Scientist: What surface of the target does this nanobody cover?

Colleague: The target is an ASCH domain-containing protein from Micrococcaceae. The binder lies across a patch of strands and surrounding loops that mixes hydrophobic and charged side chains. Every structure here is modelled, so each effect on binding is a prediction, not a measurement.

Scientist: Here are the sequences, numbered sequentially rather than by an antibody scheme.

Target: MTLLPDTYFYPDAQGRRILRFNKRYHDAVMSGEKTTTIRWDEPVEAGQATFVFEDHPEFAHVEGEIISVGQTRLQDLDDEHARGLKAHYPLMPEDAVLSHVSFRVHAAR

Starting binder: QVQLQESGGGLVQAGGSLRLSCAASGQLVSLYVIGWFRQAPGKEREFVALISWTGRTTYYADSVQGRFTISRDNAETTVYLQMNSLKPEDTAVYYCAALWGPPDTDSEAYDYWGQGTQVTVSS

Predicted complex (target, then binder):
Amino acid sequence: MTLLPDTYFYPDAQGRRILRFNKRYHDAVMSGEKTTTIRWDEPVEAGQATFVFEDHPEFAHVEGEIISVGQTRLQDLDDEHARGLKAHYPLMPEDAVLSHVSFRVHAAR
Amino acid sequence: QVQLQESGGGLVQAGGSLRLSCAASGQLVSLYVIGWFRQAPGKEREFVALISWTGRTTYYADSVQGRFTISRDNAETTVYLQMNSLKPEDTAVYYCAALWGPPDTDSEAYDYWGQGTQVTVSS
């Protein structure tokens, strides 16, 4: 795994990585139903991470691990998947290289 | 929870330059996309420029491409808009705004807004 640029890495006091999520994914991430995500314009690196959910009253976050990071081209995805990503990332170029991230949270209470 | 304050506006002759600042405060402000928008009298608010939370991605409206440069200093939680080669058409109130999502030029995607700073470009 090649180390990603420093601008991805927003270290907290423990030097942990941050992975942002929209609040609608909170339950799926906490239950283990969602264990992968695809990112554009967000370099990611495997290792210990803090998962942060927007719009929680106190910016709820949980500890976990980014297990693996792969790369894929938007052009190499099937049409249905690519359509969903283009809708999610309105400024993403057609030649985008994406990060396919596999992760695990440290289980809920 | 996020608070934004613009500064640096003023009166400048055409061809001149100004640098706007957007000071951000609040929890995790360095993780937001910051955008600049402007609104001239009698016109709709329009997108000017944005910078992603990592600083790696910037986008500009066609009307300012090549003249304006957006940058951010996360250590000071401040985003700058350097405006060069100003034209009378750039006269507007400039707003900075913050977004917790993918970069987006649609003002409706932005959750927090500053009060605005006036830029007036005389011919």

Round one changes the binder from L to Y at position 50 and S to H at position 52 in CDR2, and G to R at position 101 in CDR3. What happens?

Colleague: The modelled interface deteriorates. The original residues only graze the target's L91, D41 and R20, respectively, and the variant has no reliable pose. All three replacements are larger, so crowding is plausible, but none can be singled out.

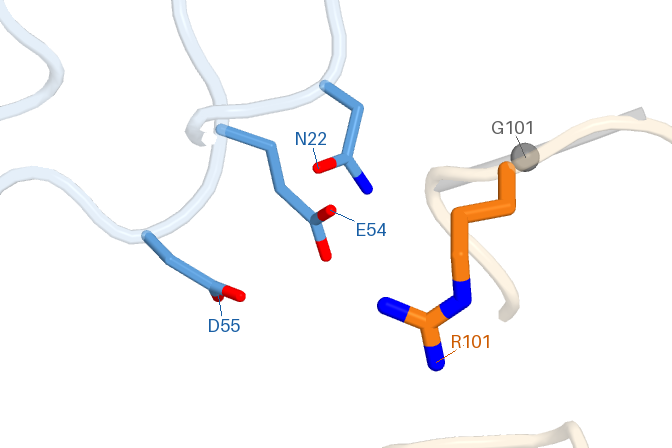
G to R at position 101, overlaid on the earlier pose near target N22, E54 and D55, with the old side chain gray, the new orange and target residues blue. The close-ups each come from a single predicted structure, whose polar contacts are dashed; the description keeps to bonds found in a majority of the models.

Scientist: What about S to G at position 30, in CDR1?

Colleague: The prediction is essentially unchanged, so the baseline, our best design so far, stays. The pose shifts, trading a glancing contact with target Y10 for one with Y8. This serine seems to contribute little here.

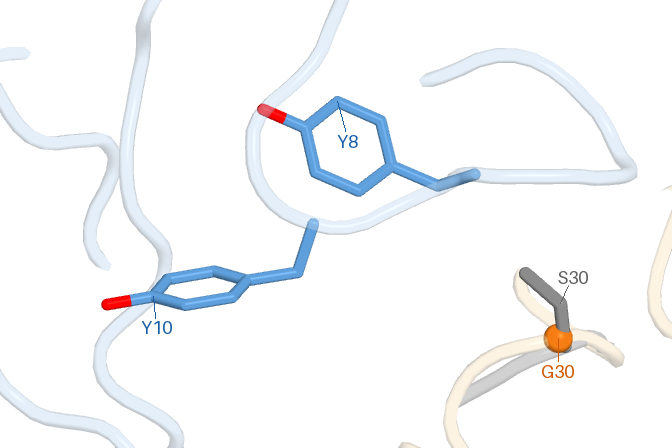
S to G at position 30, with target Y8 and Y10.

Scientist: And S to K at position 52?

Colleague: That is computed to be unfavorable. The serine brushes target D41, so lysine might seem to offer a salt bridge, yet the pose becomes uncertain. The long side chain may not fit.

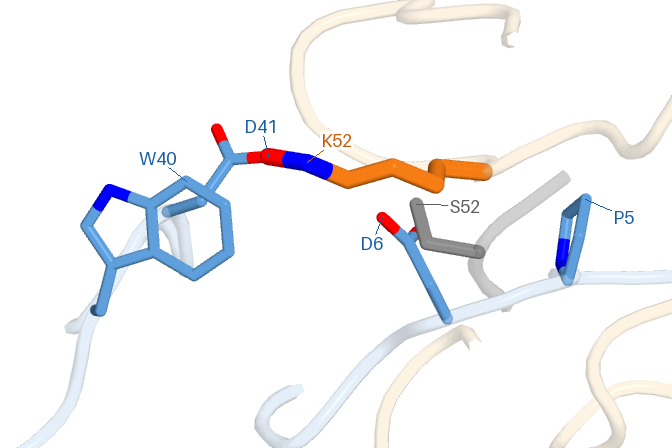
S to K at position 52, with target P5, D6, W40 and D41.

Scientist: Next come Y to I at position 32 in CDR1, with W to H at position 100 and P to R at position 103 in CDR3.

Colleague: The modelled interface deteriorates, leaving no dependable pose. Binder Y32 has no consistent contact and P103 only skims the target, but W100 packs against target R20, V52 and E54 and hydrogen-bonds to the F21 backbone. Shrinking it is the likeliest cause, though this round cannot isolate that.

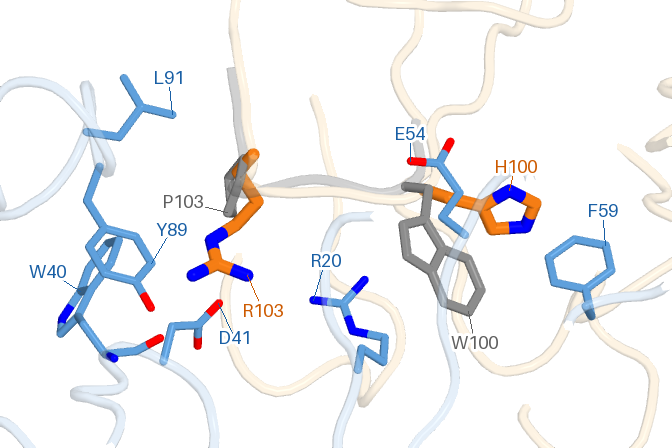
W to H at position 100 and P to R at position 103, overlaid on the earlier pose near target R20, D41, E54 and L91.

Scientist: How does P to Y at position 102, in CDR3, fare?

Colleague: It is computed to be unfavorable. The proline rests against target H88 and Y89, whereas tyrosine gives no settled pose. Proline's compact ring may both fit there and brace the loop.

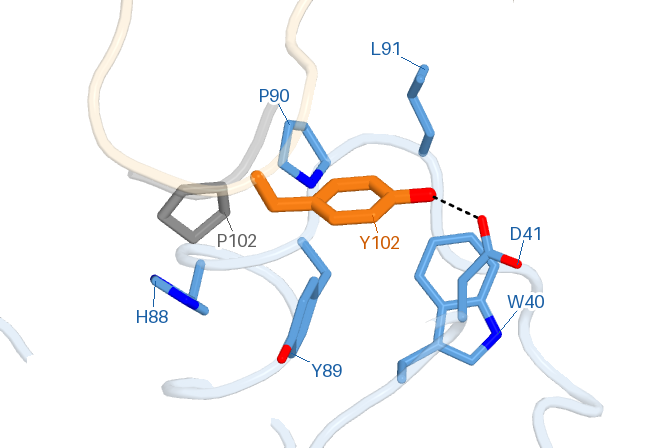
P to Y at position 102, with target H88, Y89, P90 and L91.

Scientist: And something smaller, P to T at position 102?

Colleague: Again the modelled interface deteriorates, with no trustworthy pose to retain the packing on target H88 and Y89. Bulk alone cannot explain both results, which points to proline's shape or rigidity.

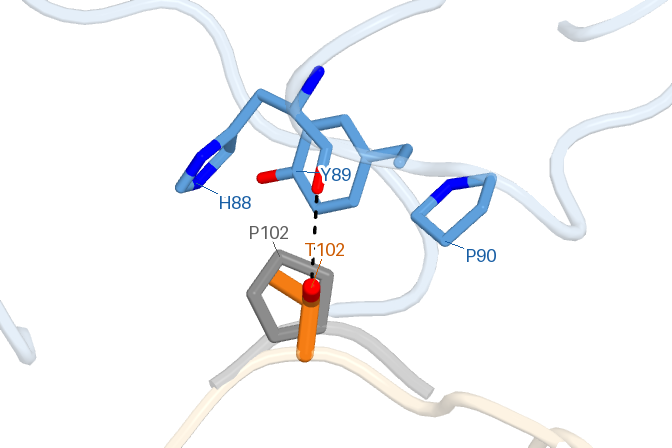
P to T at position 102, with target H88, Y89 and P90.

Scientist: What does S to D at position 52 do?

Colleague: The mutation is computed to be unfavorable, and the binder's placement becomes unclear. Aspartate could repel target D41, but lysine also fares badly, so this spot probably prefers something small and uncharged.

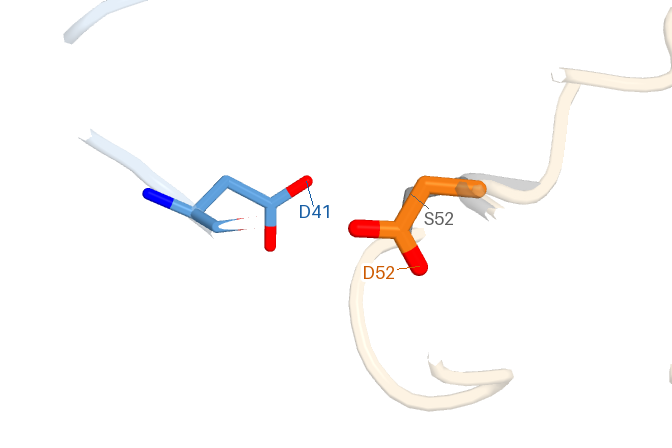
S to D at position 52, overlaid on the earlier pose beside target D41.

Scientist: How about Y to W at position 59, in CDR2?

Colleague: The modelled interface improves, and this becomes the baseline. Tyrosine packs against target L91; tryptophan keeps that contact and also reaches W40 as the pose shifts. The broader ring presumably covers more of this hydrophobic patch.

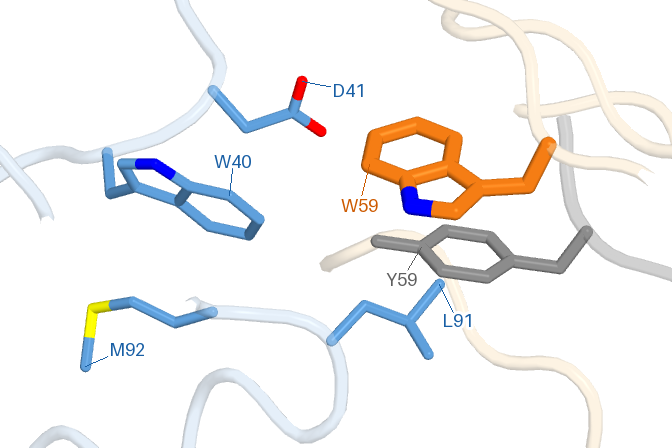
Y to W at position 59, with target W40, D41, L91 and M92.

Scientist: And W to Y at position 100?

Colleague: That one is computed to be unfavorable, and no clear pose emerges. Tyrosine is aromatic too, but probably cannot reproduce both the indole's packing on target R20, V52 and E54 and its hydrogen bond to the F21 backbone.

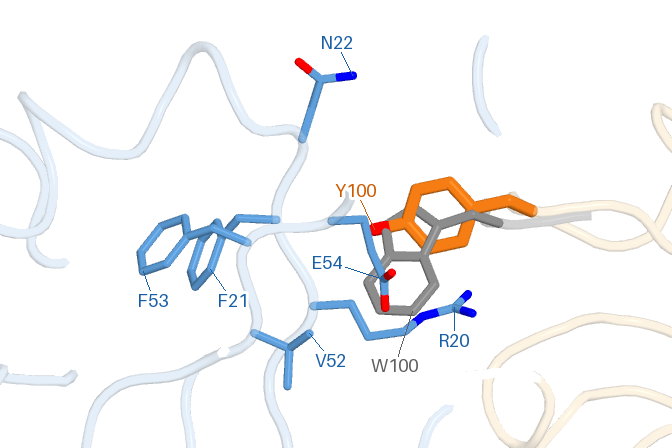
W to Y at position 100, with target R20, F21, V52 and E54.

Scientist: What follows from L to D at position 31, in CDR1?

Colleague: The modelled interface deteriorates sharply. In the baseline, leucine sits against target I18 and V52 while its backbone hydrogen-bonds to R20. Aspartate yields no credible pose, likely because burying a charge against those hydrophobic side chains is costly.

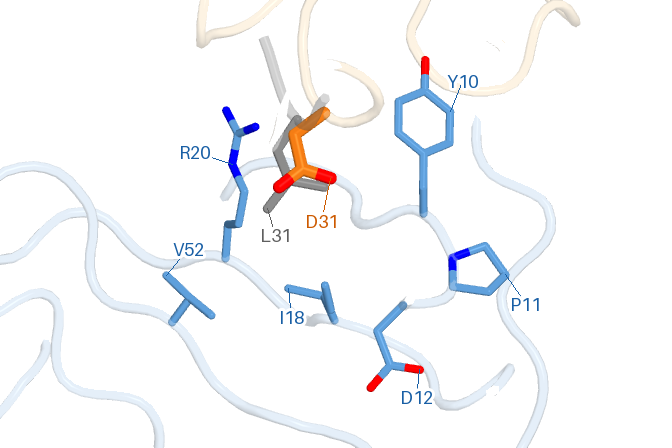
L to D at position 31, with target Y10, I18, R20 and V52.

Scientist: Then D to N at position 104, in CDR3?

Colleague: This is computed to be favorable and is carried forward. Both residues pack against target P90, but the pose shifts and the backbone of binder G101 gains a hydrogen bond to target R20. Removing a charge beside a nonpolar ring may let the loop seat better.

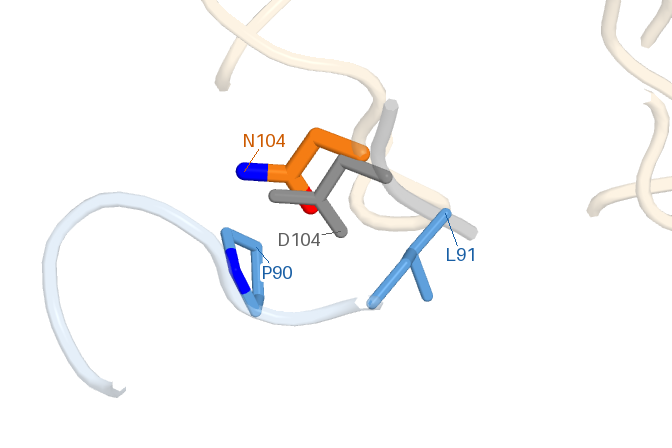
D to N at position 104, with target P90 and L91.

Scientist: What about G to D at position 101?

Colleague: The modelled interface holds about level, so glycine stays. The pose moves, and the backbone bond to target R20 gives way to a hydrogen bond with N22, with the new charge near target E54. Elsewhere, binder L31 and W100 gain packing while L28 and W53 lose contacts. The gains and losses seem to cancel.

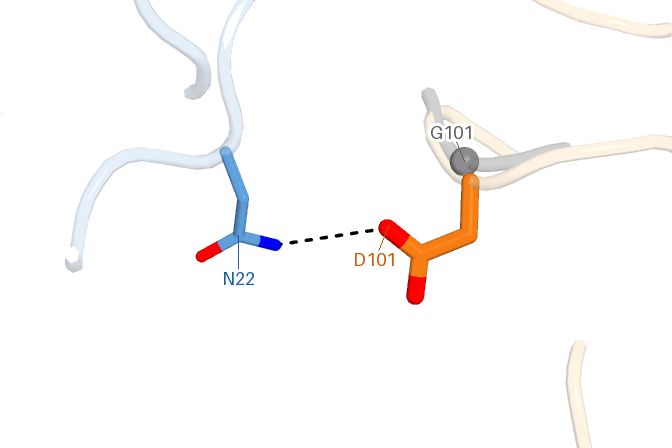
G to D at position 101, with target N22.

Scientist: This round combines Q to L at position 27 in CDR1, R to Y at position 56 in CDR2, and N to P at position 104.

Colleague: Together they are computed to be strongly unfavorable, with no convincing pose. In the baseline, the glutamine grazes target L4 and D6, the arginine packs on P43, and the asparagine on P90. A new proline could distort CDR3, but any of the three might be responsible.

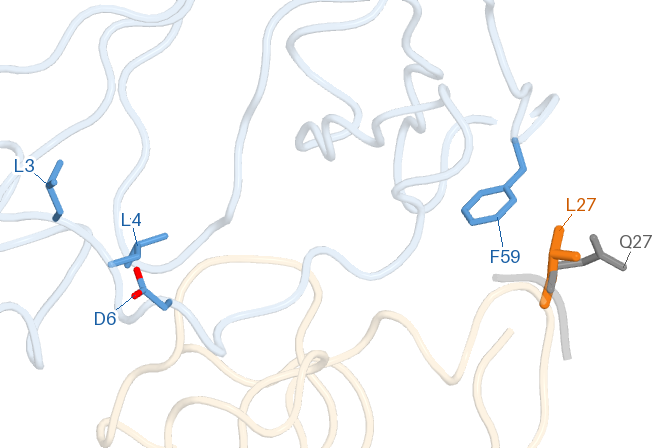
Q to L at position 27, with target L3, L4, D6 and F59.

Scientist: And S to G at position 30, now with S to T at position 52 and T to S at position 57 in CDR2?

Colleague: The modelled interface improves, and all three join the baseline. Binder S30, which by now bonds to the target's Y8 backbone and packs on F9, loses those contacts as glycine. T52 still brushes target D41, and S57 keeps the hydrogen bond to D41 without threonine's packing. Binder W53 also loses a hydrogen bond to target E42. These contacts don't explain the gain, and no single mutation can take the credit.

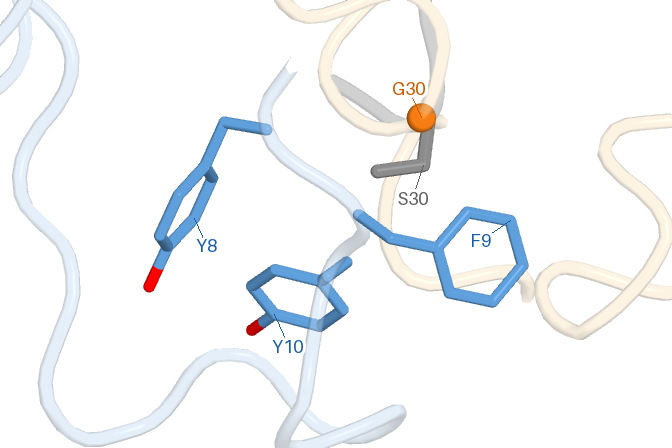
S to G at position 30, with target Y8, F9 and Y10.

Scientist: What about W to G at position 53 and T to S at position 54 in CDR2, plus W to F at position 100?

Colleague: The modelled interface deteriorates severely, and the pose is unresolved. Binder W53 spreads over target Y10, G15, I18, R20 and E42, while T54 makes only light contact. Glycine removes that broad ring, and phenylalanine at position 100 cannot donate the bond to the target's F21 backbone. Either loss could matter, but their shares are unknown.

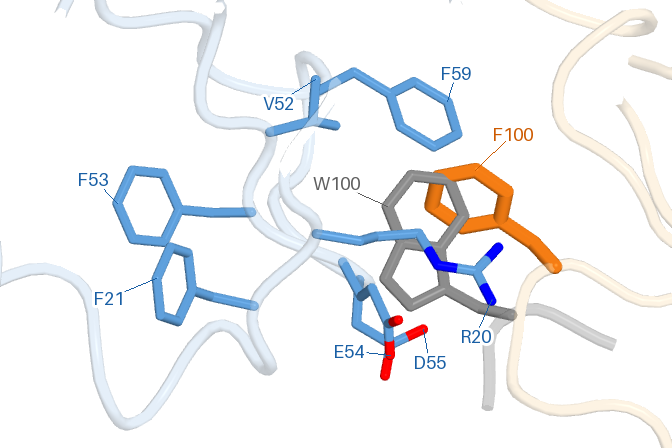
W to F at position 100, with target R20, F21, V52 and E54.

Scientist: And Y to T at position 112, in CDR3?

Colleague: It is computed to be unfavorable. Tyrosine hydrogen-bonds to target D55, which threonine is apparently too short to reach. Binder Y32 also loses its bond to D55, and W53 its packing on target G15, so the effect seems to spread across the loops.

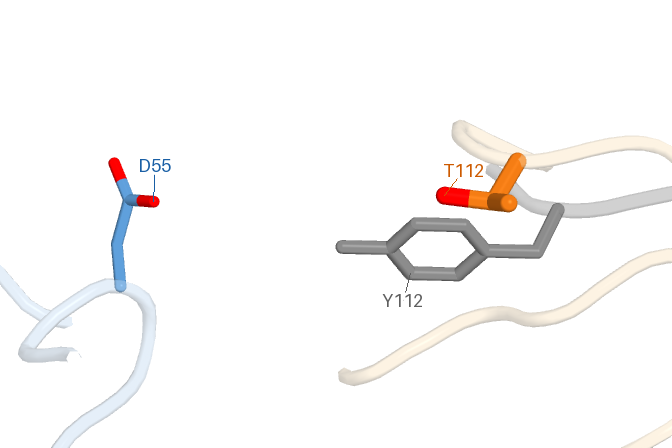
Y to T at position 112, with target D55.

Scientist: Which design comes out best overall?

Colleague: The baseline from round fourteen, carrying G30, T52, S57, W59 and N104. It is predicted to be far better than the start, though its modelled interface is only moderately confident.

Final binder: QVQLQESGGGLVQAGGSLRLSCAASGQLVGLYVIGWFRQAPGKEREFVALITWTGRSTWYADSVQGRFTISRDNAETTVYLQMNSLKPEDTAVYYCAALWGPPNTDSEAYDYWGQGTQVTVSS

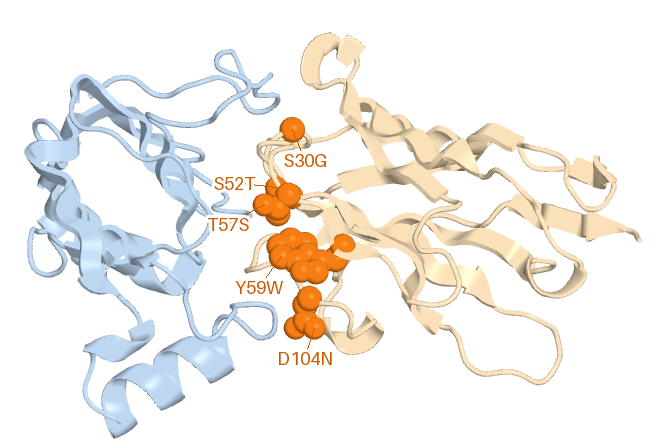
The whole final complex, with the target pale blue, the binder pale orange and side chains that differ from the start as orange spheres.

Scientist: So what does this target want from a binder?

Colleague: The predictions favor a hydrophobic core around target R20 and V52, built from binder L31, W100 and probably W53, which is never mutated alone. Beside the target's W40 and H88 to L91, they favor tryptophan at binder position 59, proline at 102 and neutral asparagine at 104. For the acidic residues, they favor a hydrogen-bonding serine or threonine at binder position 57 facing target D41, and tyrosine at 112 reaching D55. They argue against aspartate at binder position 31, charged side chains at 52, smaller rings at 100, and replacing P102 or shortening Y112.